Q: The target is a bacterial alpha-L-arabinofuranosidase B arabinose-binding domain-containing protein.

Target sequence: MSVRLSLFSNNFPDHFIIDRTSGVDIAKVENDLDRDNATFEWTGGLGFGETGQLLRATAPLGFCLRIATFDDFRIHSKFFTGIDDPDVADEVRADSTFALVRAEIDPNHFSFRSVRFPNRFIRHRDFKLFAERVNTPPELQSACFRFNPPLADQ

Starting minibinder sequence: MKADNGLYDLETDELVPFDSDLEFIEQLKDALEYGKRKGIKKRNILFVNPKLNVKKEVEEQKELRKSWYR

Predicted starting complex, target first:
Amino acid sequence: MSVRLSLFSNNFPDHFIIDRTSGVDIAKVENDLDRDNATFEWTGGLGFGETGQLLRATAPLGFCLRIATFDDFRIHSKFFTGIDDPDVADEVRADSTFALVRAEIDPNHFSFRSVRFPNRFIRHRDFKLFAERVNTPPELQSACFRFNPPLADQ
Amino acid sequence: MKADNGLYDLETDELVPFDSDLEFIEQLKDALEYGKRKGIKKRNILFVNPKLNVKKEVEEQKELRKSWYR
């Protein structure tokens, strides 16, 4: 089951998760390209605690959001539909699988916990997304996101 | 642990709570389908927990959304 959505940050609610050339960020959406790059598909379980992936829902297709351990756990988009090497495919799947969890500090928001690194959550830092441990209140707030109708026109 | 969700229409200030028997993602899909069926523009759809006080969030969202959609 899947759903097309956009995601905004709790503590920067005019900033959406957006796929960019150098990595995934949060940013204001100002044009059609931004709207396209801020529209994703959740392909996972239907409830909190269930796992899935965030995929690009607009061109270019076949990209998942994944943890890049080689880049300080930065979130990148990664082309995954053409990977022939099963060890590489398995690693990309592990790096791109997140549990959708309810945010403890804000009942209207949720967070994405890495399945591969279960103490790390998708969070923003300096307007970039990372998978990091979140312990302090500002860190916890930076890991809180909210679903929004897809910004892309479709 | 099912979430309660509703669709808040920012143009009419009406709140439509959805069935609490559905899982969170199912509620979001139903809210989007309801909005399409009723002709509610995406820019006017706010997903809320109807059991929470949403008035402050509604006012904030009305201010923020002017540039989000074409």

None of these binders has been made or tested, so every structure and binding effect is a prediction.

Should the binder substitution N5L count as a gain of binding?

A: Yes, it is predicted to gain binding and becomes the reference, the design to beat. Neither asparagine nor leucine at this loop position makes lasting contact with the target, so the contacts leave the gain unexplained.

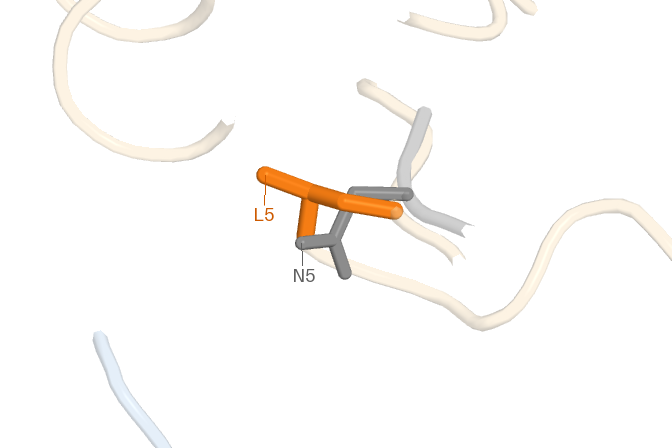
N5L, with the old side chain gray and the new one orange; target residues, otherwise blue, are too distant to draw. Throughout, dashed lines are the polar contacts of just the one model drawn; the text counts only contacts that most of the models share.

Q: Is the A3V variant predicted to be the better binder?

A: No, it is predicted worse and is dropped. Alanine in this loop touches target F110, and valine reaches target R102 as well. The added contact does not explain the loss.

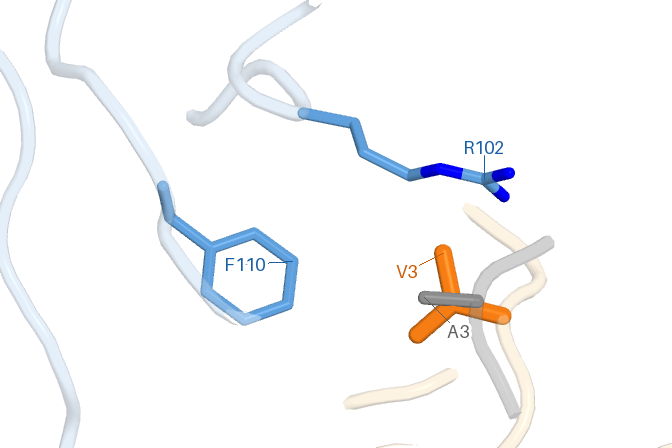
A3V beside target R102 and F110.

Q: Do L46A and L64G together improve affinity over the reference?

A: No, predicted affinity is poorer. Binder strand position 46 loses its light touch on target R146, while glycine in the second helix gives up leucine's packing against target P13 and D14. The backbone hydrogen bonds from binder F47 and N49 also disappear. Lost packing or a more flexible helix could be responsible, but neither substitution is isolated.

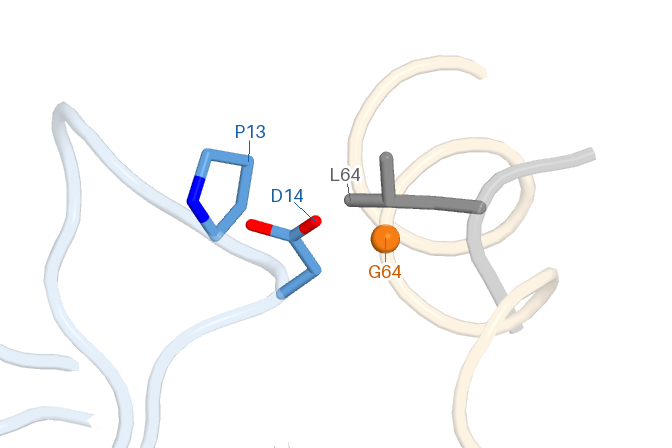
L64G beside target P13 and D14.

Q: Does K29H with W68E count as a gain of binding?

A: No, the predicted effect is neutral, and the reference stays. In the binder's first helix, H29 keeps target M1 but loses V3. In the second, E68 only grazes target R35, where tryptophan lay against F8, D14 and F16. Binder R70 picks up target P13 and F16, which may compensate.

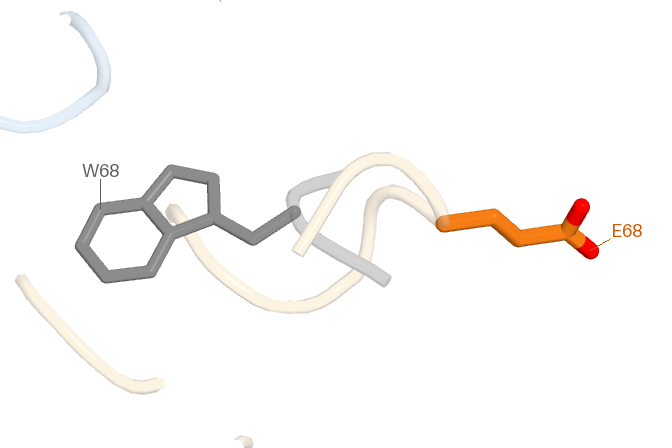
W68E, with the old binder overlaid on the new pose and no target residue near enough to draw.

Q: Is the variant with A3H and L46F the better binder?

A: Yes, it is predicted better, and both substitutions join the reference. Binder H3 trades target F110 for F48 and R102. Binder F46 rests against target R146, which leucine hardly reached. An aromatic ring suits arginine's flat, charged group, though either substitution could supply the gain.

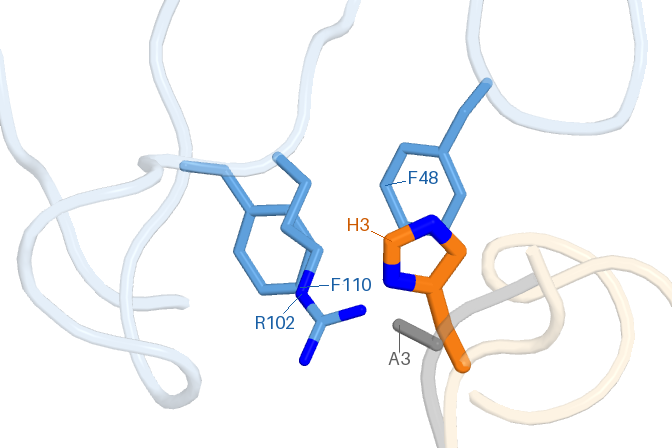
A3H with target F48, R102 and F110.

Q: Do K42Y and L52D give better affinity than the reference has?

A: No, predicted affinity is far poorer, and no reliable bound arrangement emerges. Both sit in binder loops: K42 touched target P149 and hydrogen-bonded to the backbone of P150 and A152, while L52 lay against target P107. Aspartate may suit that nonpolar contact badly, but this round cannot separate the substitutions.

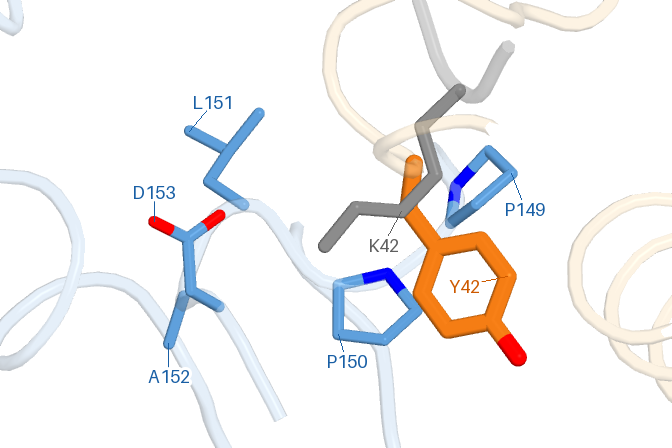
K42Y beside target residues P149 through D153.

Q: Should F47W be considered a gain-of-binding variant?

A: No, it is predicted to lose binding heavily. Like phenylalanine, tryptophan on this binder strand makes a backbone hydrogen bond to target R146 and lies against F147, N148 and P149. Those unchanged contacts do not explain the loss; perhaps the larger ring fits less comfortably.

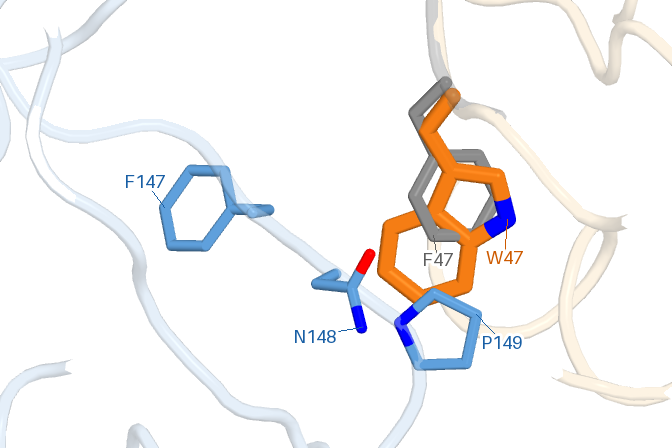
F47W against target F147, N148 and P149.

Q: Is F47I predicted to make a better binder?

A: No, it is predicted worse, so F47 stays. Isoleucine keeps the backbone bond to target R146 but loses the packing along F147, N148 and P149. A branched side chain probably cannot cover this stretch as a flat ring does.

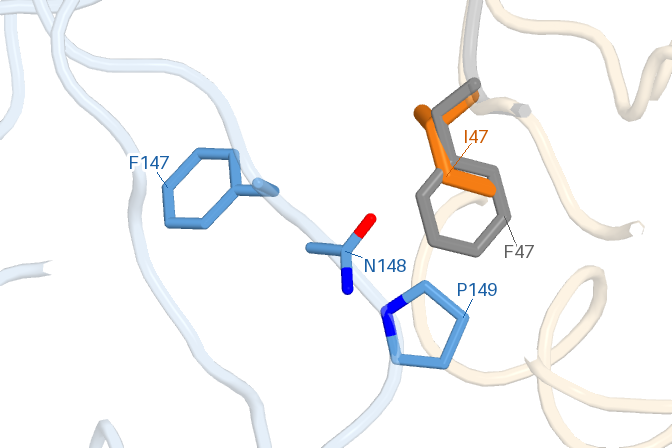
F47I with target F147, N148 and P149.

Q: Does F24L improve affinity over the reference?

A: Yes, predicted affinity is better, and F24L is carried forward. In the binder's first helix, leucine keeps target F110 and F147, exchanges F48 for L100, and adds a backbone hydrogen bond to E50. Neighboring binder I25 gains target M1, S2 and V3. The smaller hydrophobic side chain may let the helix settle more favorably.

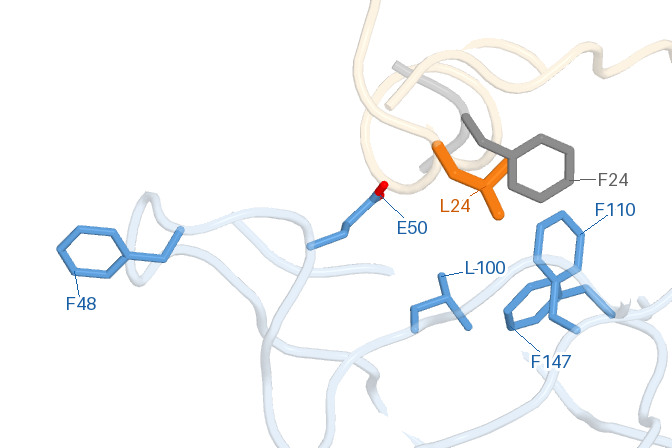
F24L among target F48, E50, L100, F110 and F147.

Q: Do I25L and W68I amount to a gain of binding?

A: No, the pair is predicted to lose binding. Binder L25 keeps target V3 and W42 but shifts from M1 and S2 toward L46, L100 and F147. Binder I68 keeps only target F16, losing F8, N148 and the backbone bond to R35. Since W68 was replaced earlier without net cost, it cannot simply take the blame.

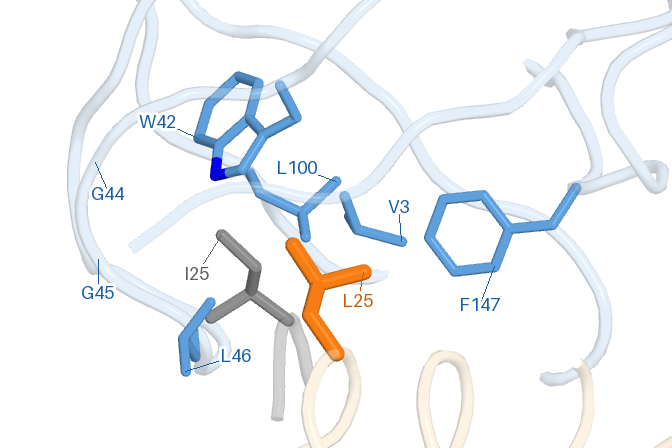
I25L with target V3, W42, L46, L100 and F147.

Q: Is the variant with E23K and L24Q the better binder?

A: No, it is predicted far worse, with no dependable placement on the target. Binder loop residue E23 sat near the like-charged target E50, so lysine might look helpful. Glutamine, however, puts a polar group where leucine met target L100, F110 and F147. That is a plausible cause, though E23K may contribute.

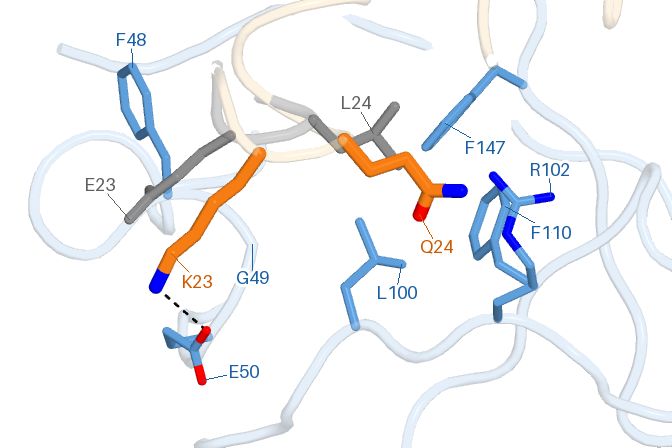
L24Q and E23K near target E50, L100, F110 and F147.

Q: Does Y69I give better affinity than the reference has?

A: No, computed affinity is poorer. Tyrosine in this binder loop hydrogen-bonds to target N148 and the backbone of P149, and leans on L151. Isoleucine holds none of these, probably because it lacks both the reach and the hydroxyl.

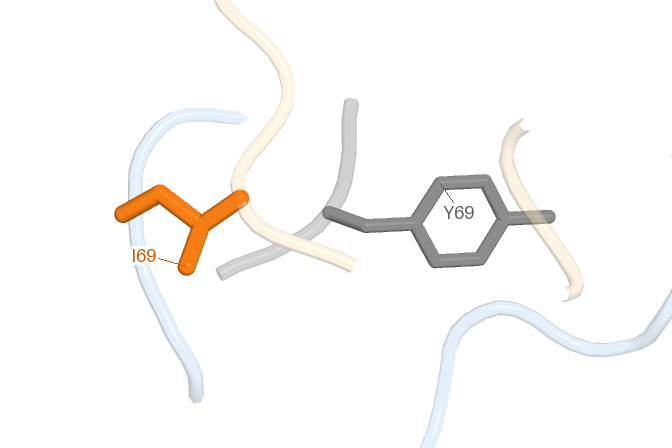
Y69I, with the old binder overlaid on the new pose and no target residue near enough to draw.

Q: Should F47A count as a gain of binding?

A: No, a large loss is predicted, and the binder's placement becomes uncertain. A methyl group presumably cannot fill the space the ring occupied against target F147, N148 and P149.

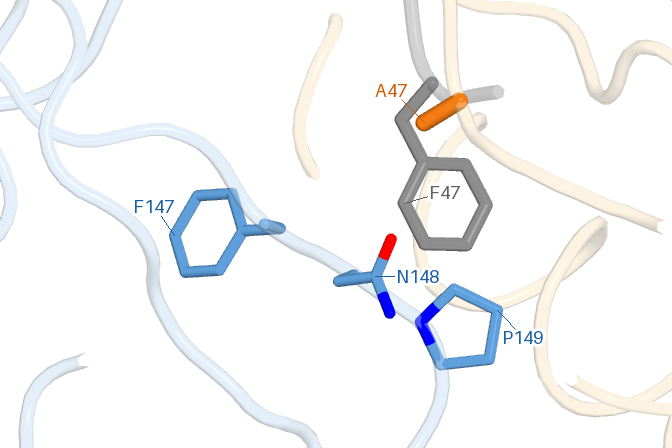
F47A with target F147, N148 and P149.

Q: Is the K42P variant the better binder?

A: No, it is predicted comparable, and the reference keeps K42. Proline only brushes target P149, D153 and Q154, and lysine's bonds to the backbone of P150 and A152 vanish. Those bonds therefore seem dispensable, which points toward L52D or tyrosine's bulk in the K42Y round.

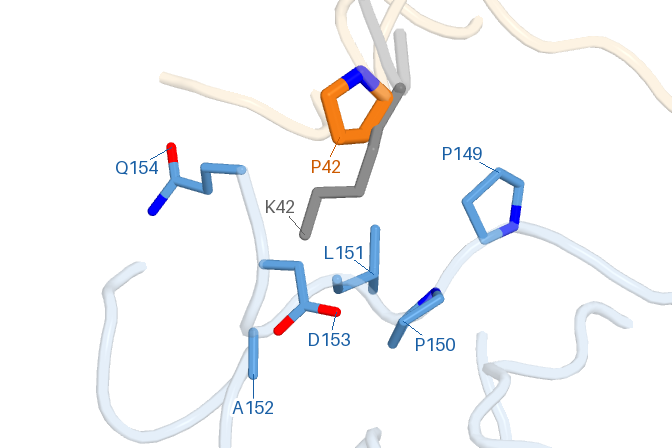
K42P beside target residues P149 through Q154.

Q: Does N49D improve affinity over the reference?

A: No, predicted affinity is poorer. This binder loop position keeps its backbone bond to target N108, while binder E57 now sits near the like-charged target D106. Extra negative charge may be unwelcome in that region.

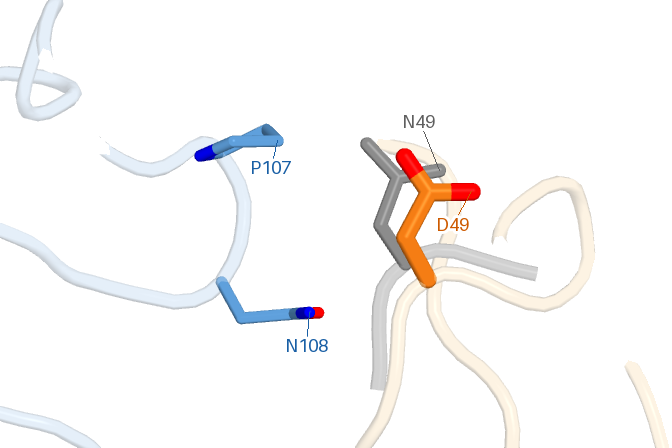
N49D beside target P107 and N108.

Q: Is F47K a gain-of-binding substitution?

A: No, it is predicted to lose binding severely, leaving no trustworthy model of the complex. Flexible, charged lysine is probably a poor replacement for a ring lying along target F147, N148 and P149.

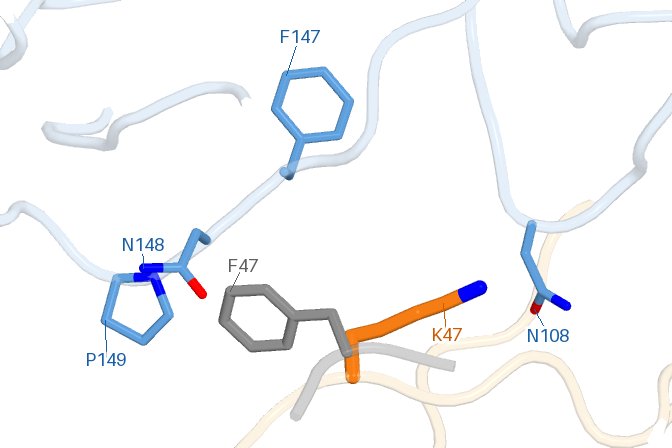
F47K overlaid on the earlier design's pose, with target N108, F147, N148 and P149.

Q: Is the E23Q variant the better binder?

A: No, it is predicted worse and is dropped. Glutamine removes the like-charge pairing with target E50 and rests against that residue instead. This looks favorable, so the contacts do not account for the loss.

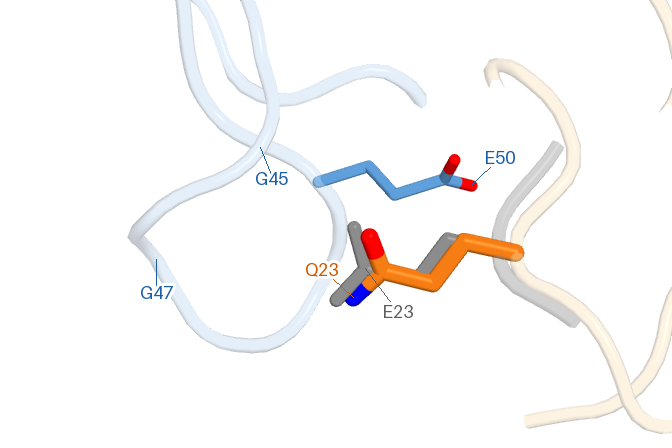
E23Q near target G45, G47 and E50.

Q: Which design is best overall?

A: The reference carrying A3H, N5L, F24L and L46F, which is predicted to bind far better than the start.

Its sequence: MKHDLGLYDLETDELVPFDSDLELIEQLKDALEYGKRKGIKKRNIFFVNPKLNVKKEVEEQKELRKSWYR

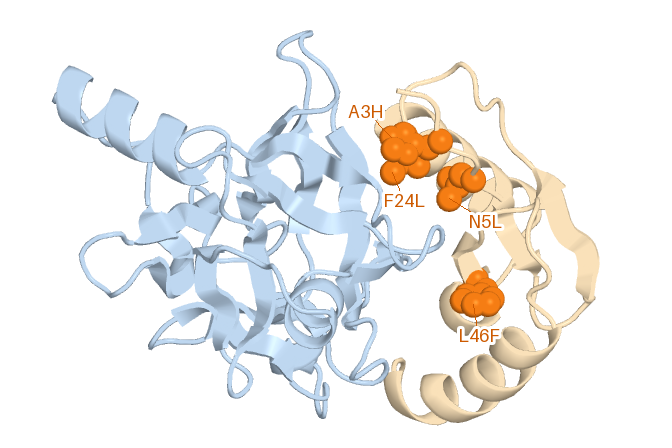
The whole complex, with the target pale blue, the binder pale orange, and A3H, N5L, F24L and L46F as orange spheres.

Q: What does this target want from a binder?

A: Most clearly, the predictions favor phenylalanine at binder position 47, on a strand bonded to target R146 and lying along F147, N148 and P149. Larger, branched, tiny and charged replacements all fare worse. They also favor a hydrophobic first helix, with leucine preferred over phenylalanine at position 24 against target L100, F110 and F147, and a hydrogen-bonding tyrosine at binder position 69.

Binder H3 and F46 are favored as a pair, and L5 helps for no evident reason. Binder I25, L52 and L64 look worth keeping, although they change only in paired substitutions. Position 42 tolerates proline, and W68E is tolerated alongside K29H.

The predictions argue against valine at binder position 3, aspartate at 49, glutamine at 23 and, less certainly, polar side chains at 24 and 52.